# How do single changes affect an antibody Fv against ImmR?

The starting design is an antibody Fv whose loops sit against a largely helical, highly charged patch of ImmR, an HTH-type transcriptional regulator from Bacillota.

Target sequence: MYRRIRDLREDKDLTQREMGKILNCSQRVYSNYERGDLDIPTDILIKLARFYNTTTDYILGLTDKKERQ

Starting design: VH: EVQLVQSGAEVKKPGASVKVSCKASGYTFTKFDIHWVRQAPGQGLEWIGGIIILPDTPYYRRKFQGRVTMTADTSTSTVYMELSSLRSEDTAVYYCARFGEGGDGSAMVGAYWGQGTLVTVSS VL: DVQVTQSPSSLSASVGDRVTITCRSSQSLLKPSGFQALSWYLHKPGKAPQLLIYDATNRASGVPDRFSGSGSGTDFTLTISSLQPEDFATYYCLQYYRRPYTFGQGTKVEIK

Predicted starting complex, target first:
Amino acid sequence: MYRRIRDLREDKDLTQREMGKILNCSQRVYSNYERGDLDIPTDILIKLARFYNTTTDYILGLTDKKERQ
Amino acid sequence: EVQLVQSGAEVKKPGASVKVSCKASGYTFTKFDIHWVRQAPGQGLEWIGGIIILPDTPYYRRKFQGRVTMTADTSTSTVYMELSSLRSEDTAVYYCARFGEGGDGSAMVGAYWGQGTLVTVSS
Amino acid sequence: DVQVTQSPSSLSASVGDRVTITCRSSQSLLKPSGFQALSWYLHKPGKAPQLLIYDATNRASGVPDRFSGSGSGTDFTLTISSLQPEDFATYYCLQYYRRPYTFGQGTKVEIK
Repeated sequence: MYRRIRDLREDKDLTQREMGKILNCSQRVYSNYERGDLDIPTDILIKLARFYNTTTDYILGLTDKKERQ
Repeated sequence: EVQLVQSGAEVKKPGASVKVSCKASGYTFTKFDIHWVRQAPGQGLEWIGGIIILPDTPYYRRKFQGRVTMTADTSTSTVYMELSSLRSEDTAVYYCARFGEGGDGSAMVGAYWGQGTLVTVSS
Repeated sequence: DVQVTQSPSSLSASVGDRVTITCRSSQSLLKPSGFQALSWYLHKPGKAPQLLIYDATNRASGVPDRFSGSGSGTDFTLTISSLQPEDFATYYCLQYYRRPYTFGQGTKVEIK
């Protein structure tokens, strides 16, 4: 489970429904990504990193450095 | 330089609608939300709502729900706010403002504002 | 909804005075990443609001260092260390923790 996706969403005060629109998926699918009940496709992970202006490593917990280089 | 340029002053009768434009330049239009804030004479600042530009996703303060519509035109880098069923208490200066960057940059809000648009509602 | 209350509603002060304005939130404004979703604005008649402080304590670009923000959670303070003639204005705090975003009622600072 990757809590940083929820934290990034809450930081921006976005709803899961809004994230579904941004990612072109249903709210239910997005909720499953956020909870870890569904594996995140690579293209969705890249979209999240670009949307939040961060790295896939940060989202996956491989670094604590949020800024893109 | 970042600029938000709003349409000119409007005079309207009760029951009419007004549509205020906010043209953005100097940054990537689709990366930032635009929010609307108003100030009625003798009153404080009041947040109306905002819009995620892409995909076009507005969100409104409850008291304006049903009377306000926010839209974006990416081809002209312009956001519109339309307020319908106008009443005298809607007389105010209406501001657009750029809120936050994507990701962590959302900590900074309201660094850039339009010049304001006076809307006067009188019979 | 999150409410914010400013104090005082107005004050009169002399050039050079230290001025303190408070903003109290009905709930914590701390976001998961650790930033405080509270900003301060200066507003003069006929002009757009000007951002002074964001993230409760961070001075916006171009804002003089006599302006400082402090506090966390629910209690926040804007301090003007040495009031200048151009600081005559109304000051607002804004919470952007959760929609609807809400401004404080404003604090009018009058210079004598």

Residues are numbered sequentially along each chain. All structures and binding changes here are computed predictions, unconfirmed by measurement.

Light Lys31, Pro32, Ser33 and Phe35 cover the target's acidic Asp7, Glu10 and Asp11, while light Arg99 and Tyr101 meet its Asp13. Heavy Ile52, Pro55 and Thr57 lie along target Glu18, Lys21 and Ile22, and CDR-H3 reaches target Lys12, Tyr52 and Lys66. Each candidate is compared with the baseline, the best design so far.

## 1. Light S33Y

Does light S33Y disrupt predicted association with the target? Yes, severely. In CDR-L1, Ser33 hydrogen-bonds to target Asp11 through both backbone and side chain. Tyrosine yields no reliable complex, perhaps because its ring carries the hydroxyl too far out to replace serine's.

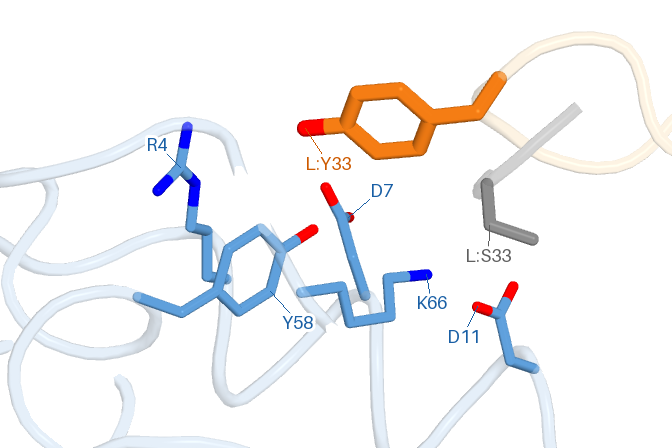
Light S33Y overlaid on the baseline pose, with the old side chain gray, the new one orange, and target residues including Asp7, Asp11 and Tyr58 blue. The close-ups each come from a single predicted structure, whose polar contacts are dashed; some don't hold up in repeat predictions, and the text doesn't count them.

## 2. Heavy I52N

Is predicted binding lower or higher after heavy I52N? Much lower. Ile52 in CDR-H2 rests against target Glu18, and the asparagine candidate cannot be placed with confidence. A polar amide may be a poor cover for the glutamate's hydrocarbon stem.

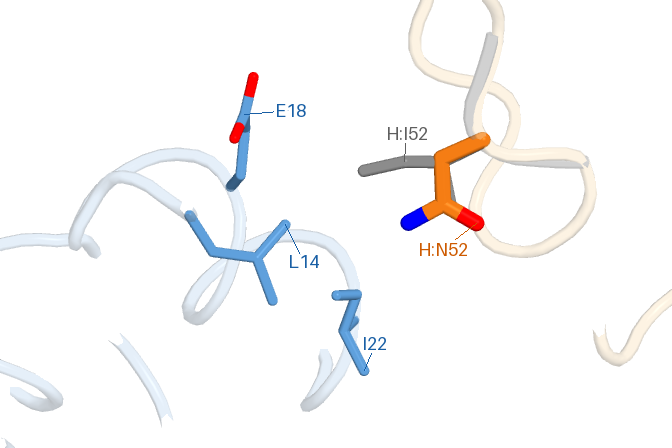
Heavy I52N overlaid on the baseline pose, beside target Leu14, Glu18 and Ile22.

## 3. Light R99F

Consider light R99F: does it raise, lower or preserve modelled binding? It lowers it sharply. Arg99 in CDR-L3 forms salt bridges with target Asp13 and Glu18 and hydrogen-bonds to Asp13. No dependable pose emerges with phenylalanine, probably because its neutral ring cannot pair with these acids.

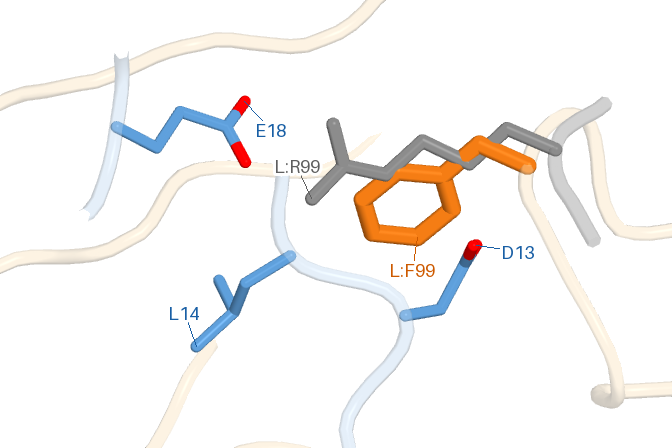
Light R99F overlaid on the baseline pose, beside target Asp13, Leu14 and Glu18.

## 4. Heavy F99T

Does the heavy F99T candidate lose or gain predicted affinity? It gains, and becomes the baseline. Neither phenylalanine nor the smaller, more polar threonine keeps a lasting hold on the target from this CDR-H3 position, so the contacts do not explain the gain.

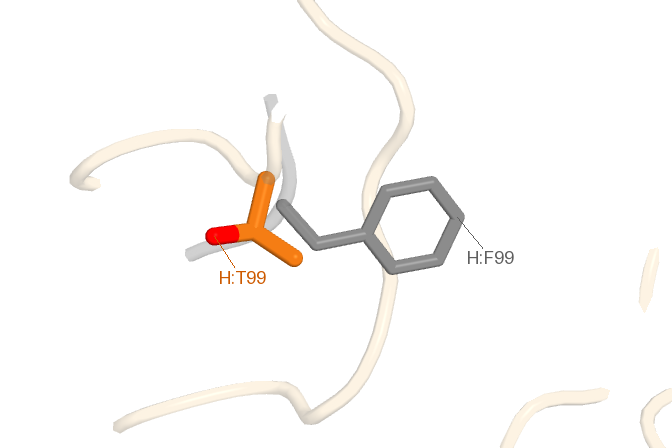
Heavy F99T, with no target residue near enough to draw.

## 5. Heavy G105E

Does heavy G105E disrupt modelled association? Yes, badly. Gly105 in CDR-H3 only grazes target Asp11 and Lys12, and glutamate leaves the binder's placement uncertain. The added side chain may crowd the loop or bring negative charge too near that aspartate.

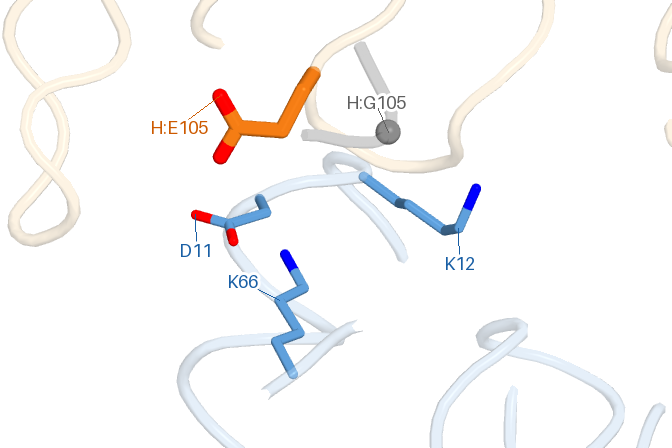
Heavy G105E overlaid on the baseline pose, beside target Asp11, Lys12 and Lys66.

## 6. Heavy T57D

Is computed binding lower or higher after heavy T57D? Far lower. Thr57 in CDR-H2 lies against target Lys21 and hydrogen-bonds to it. Aspartate could in principle pair with lysine, yet gives no convincing complex, suggesting that threonine's shape and hydroxyl matter more than opposite charge.

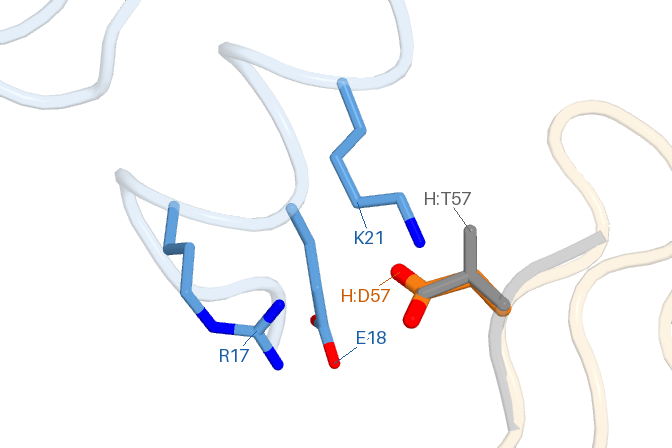
Heavy T57D overlaid on the baseline pose, beside target Arg17, Glu18 and Lys21.

## 7. Heavy P55W

Take heavy P55W: does it raise, lower or preserve predicted binding? It lowers it. Pro55 in CDR-H2 sits against target Lys21 and Ile22, whereas tryptophan keeps only Ile22. Its broad, flat ring seems to fit this stretch of helix less well.

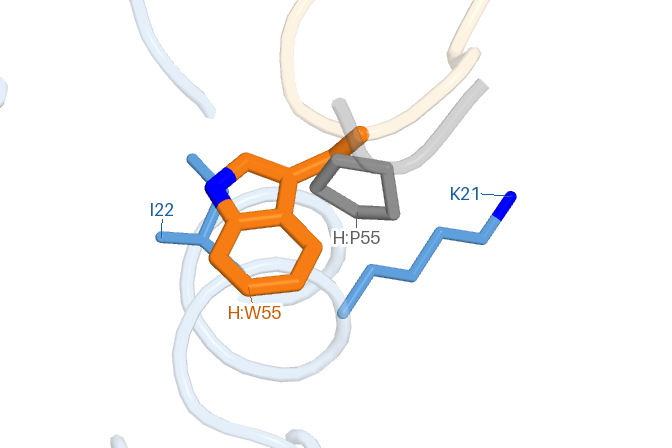
Heavy P55W beside target Lys21 and Ile22.

## 8. Heavy D104G

Is heavy D104G expected to lose or gain affinity? It gains, and is carried forward with heavy F99T. Asp104 in CDR-H3 forms a salt bridge with target Lys66 in the starting design, but in the baseline merely brushes Lys66 and Asp11. Glycine skims target Asp11 and Lys12, and light Lys31 gains packing against target Glu10. Removing a negative charge near an acidic surface plausibly helps.

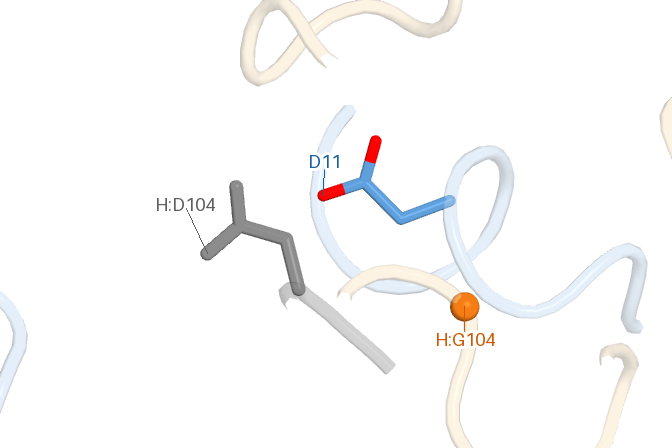
Heavy D104G near target Asp11, with the old binder overlaid on the new pose.

## 9. Light F35W

Does light F35W disrupt computed association? Yes, it weakens it. Phenylalanine and tryptophan both lean on target Asp11 from CDR-L1, so the contacts leave the loss unexplained. The larger ring may be harder to accommodate.

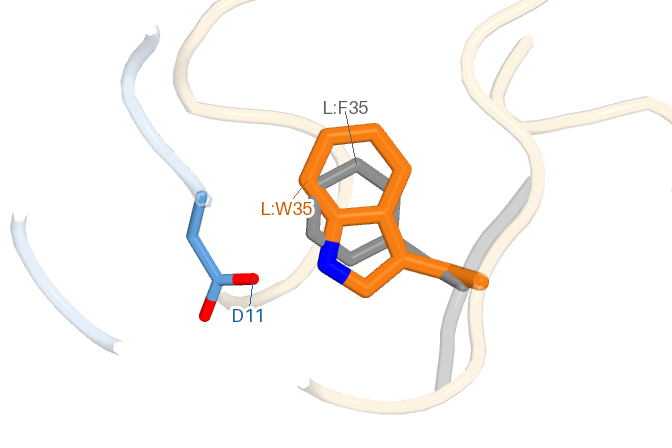
Light F35W beside target Asp11.

## 10. Light S33H

Is predicted binding lower or higher after light S33H? Neither; it is about the same, and serine stays. Histidine preserves the backbone and side-chain hydrogen bonds to target Asp11, adds one to target Tyr58, and nestles against target Asp7, Leu8, Asp11 and Lys66. The wider contact brings no clear benefit, suggesting that the bonds to Asp11 matter most.

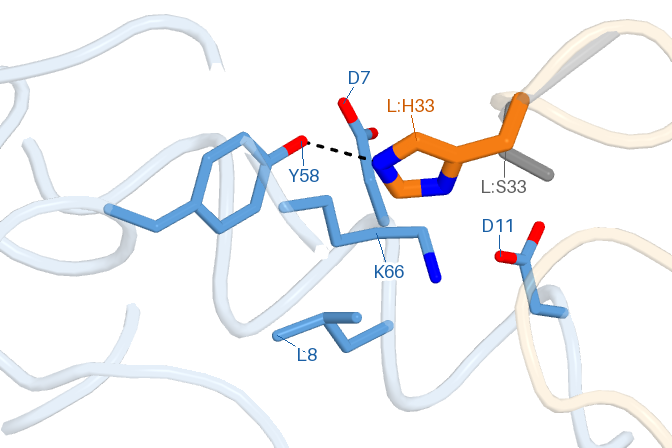
Light S33H among target Asp7, Leu8, Asp11, Tyr58 and Lys66.

## 11. Light S33L

Consider light S33L: is modelled binding raised, lowered or preserved? It is greatly lowered. Leucine presses against the same target residues as histidine, but loses serine's hydrogen bonds to target Asp11. Covering a carboxylate without offering it a polar partner is probably costly.

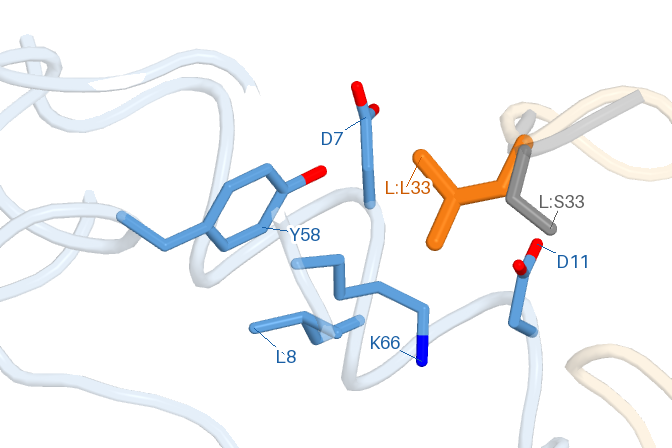
Light S33L among target Asp7, Leu8, Asp11, Tyr58 and Lys66.

## 12. Light S33M

Does light S33M lose or gain predicted affinity against the baseline? It loses a great deal. Methionine touches target Asp11 and Tyr58 and keeps the backbone hydrogen bond to Asp11, but serine's side-chain bond is gone. The backbone bond alone appears insufficient.

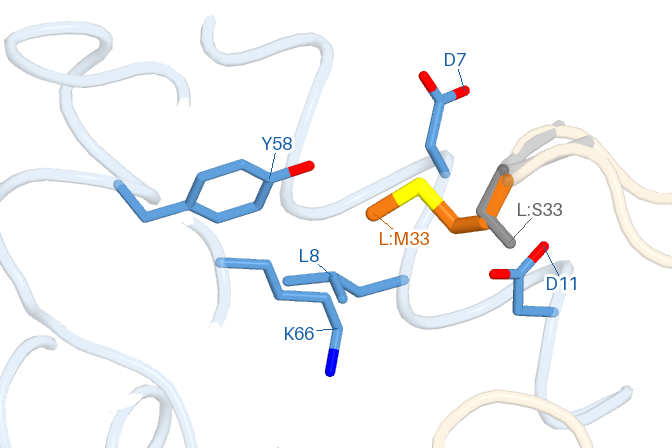
Light S33M among target Asp7, Leu8, Asp11, Tyr58 and Lys66.

## 13. Heavy G104Q

Does heavy G104Q disrupt predicted association? No, it is essentially unaffected, and glycine stays. Faint contact with target Asp11 and Lys12 gives way to faint contact with target Lys66, while heavy Met108 settles against target Lys12. Since glutamine does about as well as glycine, aspartate's drawback here is probably charge rather than size.

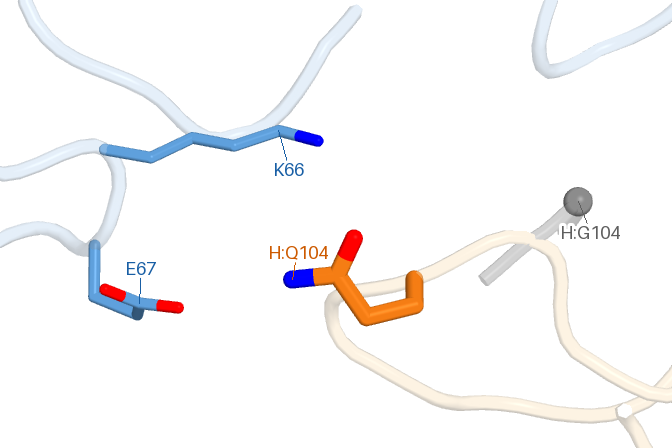
Heavy G104Q near target Lys66 and Glu67, with the old binder overlaid on the new pose.

## 14. Heavy P55I

Is modelled binding lower or higher after heavy P55I? Higher, and the change joins the baseline. Isoleucine retains proline's contacts with target Lys21 and Ile22 and also reaches Glu18. Nearby, heavy Leu54 gains packing against target Phe51, and heavy Thr57 regains its hydrogen bond to target Lys21. A branched aliphatic group seems to suit this surface better than proline or tryptophan.

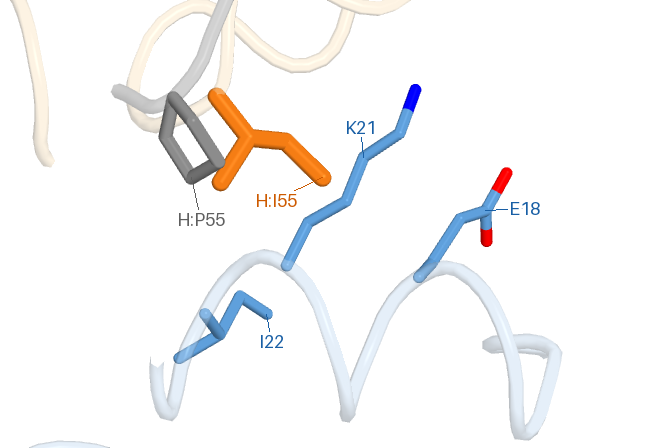
Heavy P55I beside target Glu18, Lys21 and Ile22.

## 15. Light R99N

Take light R99N: does it raise, lower or preserve computed binding? It lowers it steeply. Of arginine's contacts, only the bond from its own backbone to target Asp13 survives. The salt bridges vanish, the binder shifts, and light Lys31 loses its packing against target Glu10. Short, neutral asparagine apparently cannot anchor the loop.

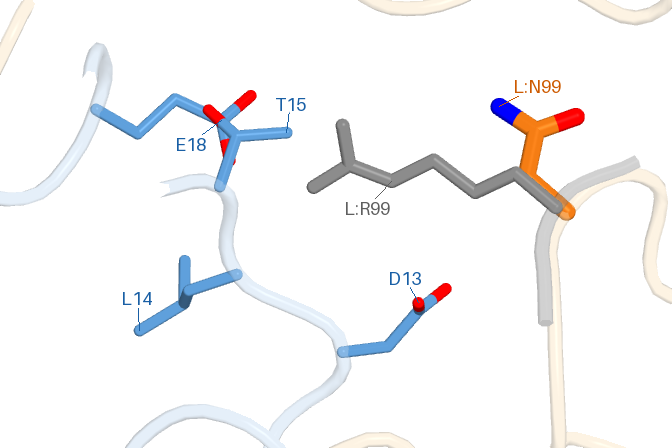
Light R99N beside target Asp13, Leu14, Thr15 and Glu18.

## 16. Light Y101P

Is light Y101P expected to lose or gain affinity? It loses. Tyr101 in CDR-L3 rests on target Asp13 and hydrogen-bonds to it, while proline makes no persistent contact. Light Arg99 also loses its salt bridge to that aspartate, so tyrosine may help organize the pairing.

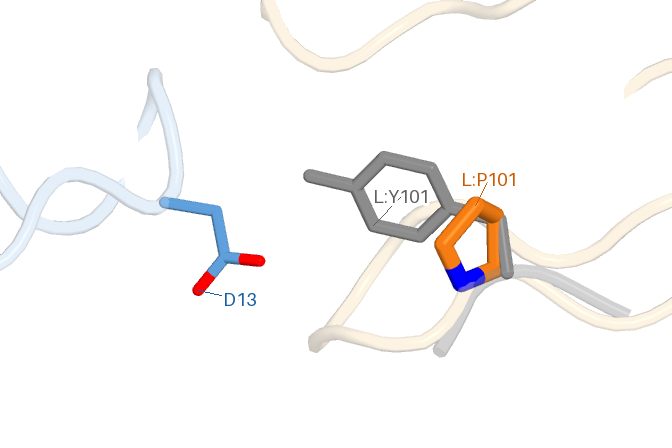
Light Y101P beside target Asp13.

## 17. Light K31H

Does light K31H disrupt modelled association? Yes, severely. Lys31 in CDR-L1 lies across target Glu10 and Asp11 and hydrogen-bonds to the Glu10 backbone. Histidine produces no trustworthy pose, likely because it is shorter and mostly uncharged.

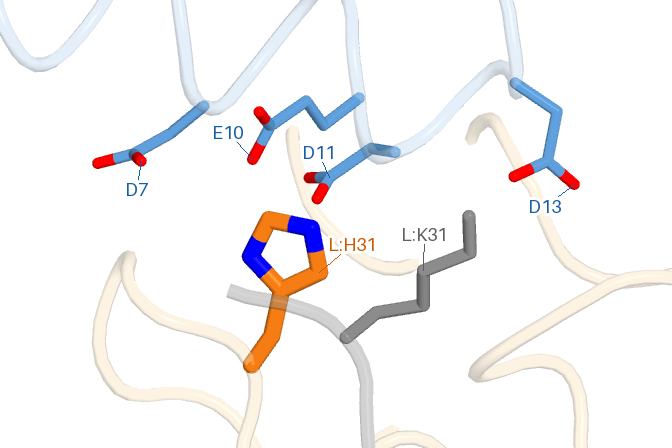
Light K31H overlaid on the baseline pose, beside target Asp7, Glu10, Asp11 and Asp13.

## 18. Light R99K

Is predicted binding lower or higher after light R99K? Lower. Lysine keeps the hydrogen bonds and salt bridge to target Asp13 but loses the bridge to target Glu18. Its charge probably makes the loss milder than with phenylalanine or asparagine, while arginine's broader tip can span both acids.

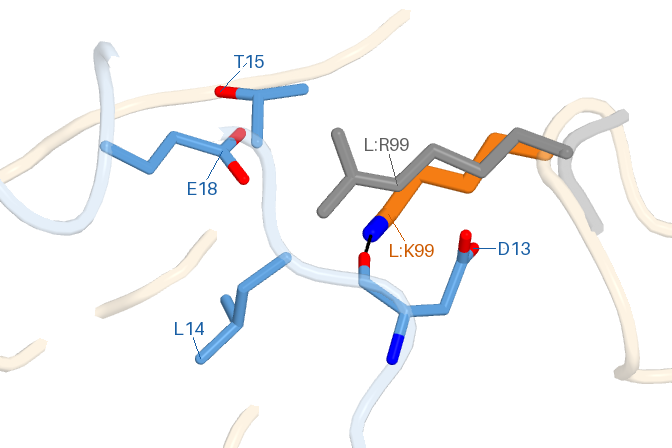
Light R99K beside target Asp13, Leu14, Thr15 and Glu18.

## What does this target want from a binder?

The best design carries heavy F99T+D104G+P55I and is predicted to bind far better than the start.

Final design: VH: EVQLVQSGAEVKKPGASVKVSCKASGYTFTKFDIHWVRQAPGQGLEWIGGIIILIDTPYYRRKFQGRVTMTADTSTSTVYMELSSLRSEDTAVYYCARTGEGGGGSAMVGAYWGQGTLVTVSS VL: DVQVTQSPSSLSASVGDRVTITCRSSQSLLKPSGFQALSWYLHKPGKAPQLLIYDATNRASGVPDRFSGSGSGTDFTLTISSLQPEDFATYYCLQYYRRPYTFGQGTKVEIK

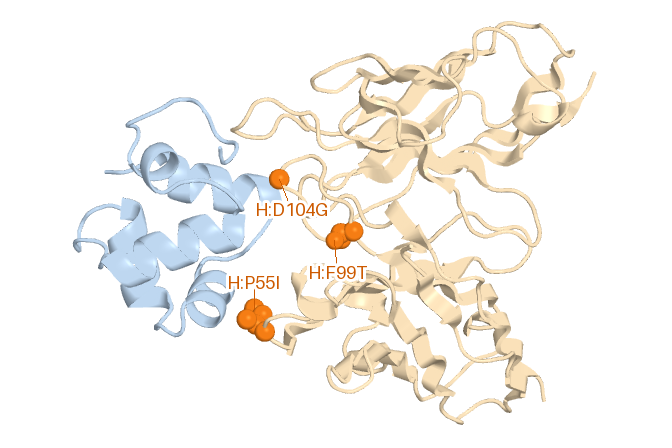
The final complex, with the target pale blue, the binder pale orange, and side chains that differ from the start as orange spheres.

On the light chain, the predictions favor positive charge and well-placed hydrogen bonds: Arg99 between target Asp13 and Glu18, Tyr101 beside target Asp13, and Lys31 over target Glu10 and Asp11. Light position 33 does best with a side chain that hydrogen-bonds to target Asp11, as serine and histidine do, and light position 35 prefers phenylalanine to tryptophan.

On the heavy chain, they favor isoleucines at 52 and 55 and threonine at 57, along the target helix bearing Glu18, Lys21 and Ile22. CDR-H3 makes little firm contact in the final design, yet fares better with threonine at 99, a neutral residue at 104 and glycine at 105.

The predictions argue against acids at heavy 57, 104 and 105, tryptophan at heavy 55, asparagine at heavy 52, and trading the light chain's polar bonds for hydrophobic bulk.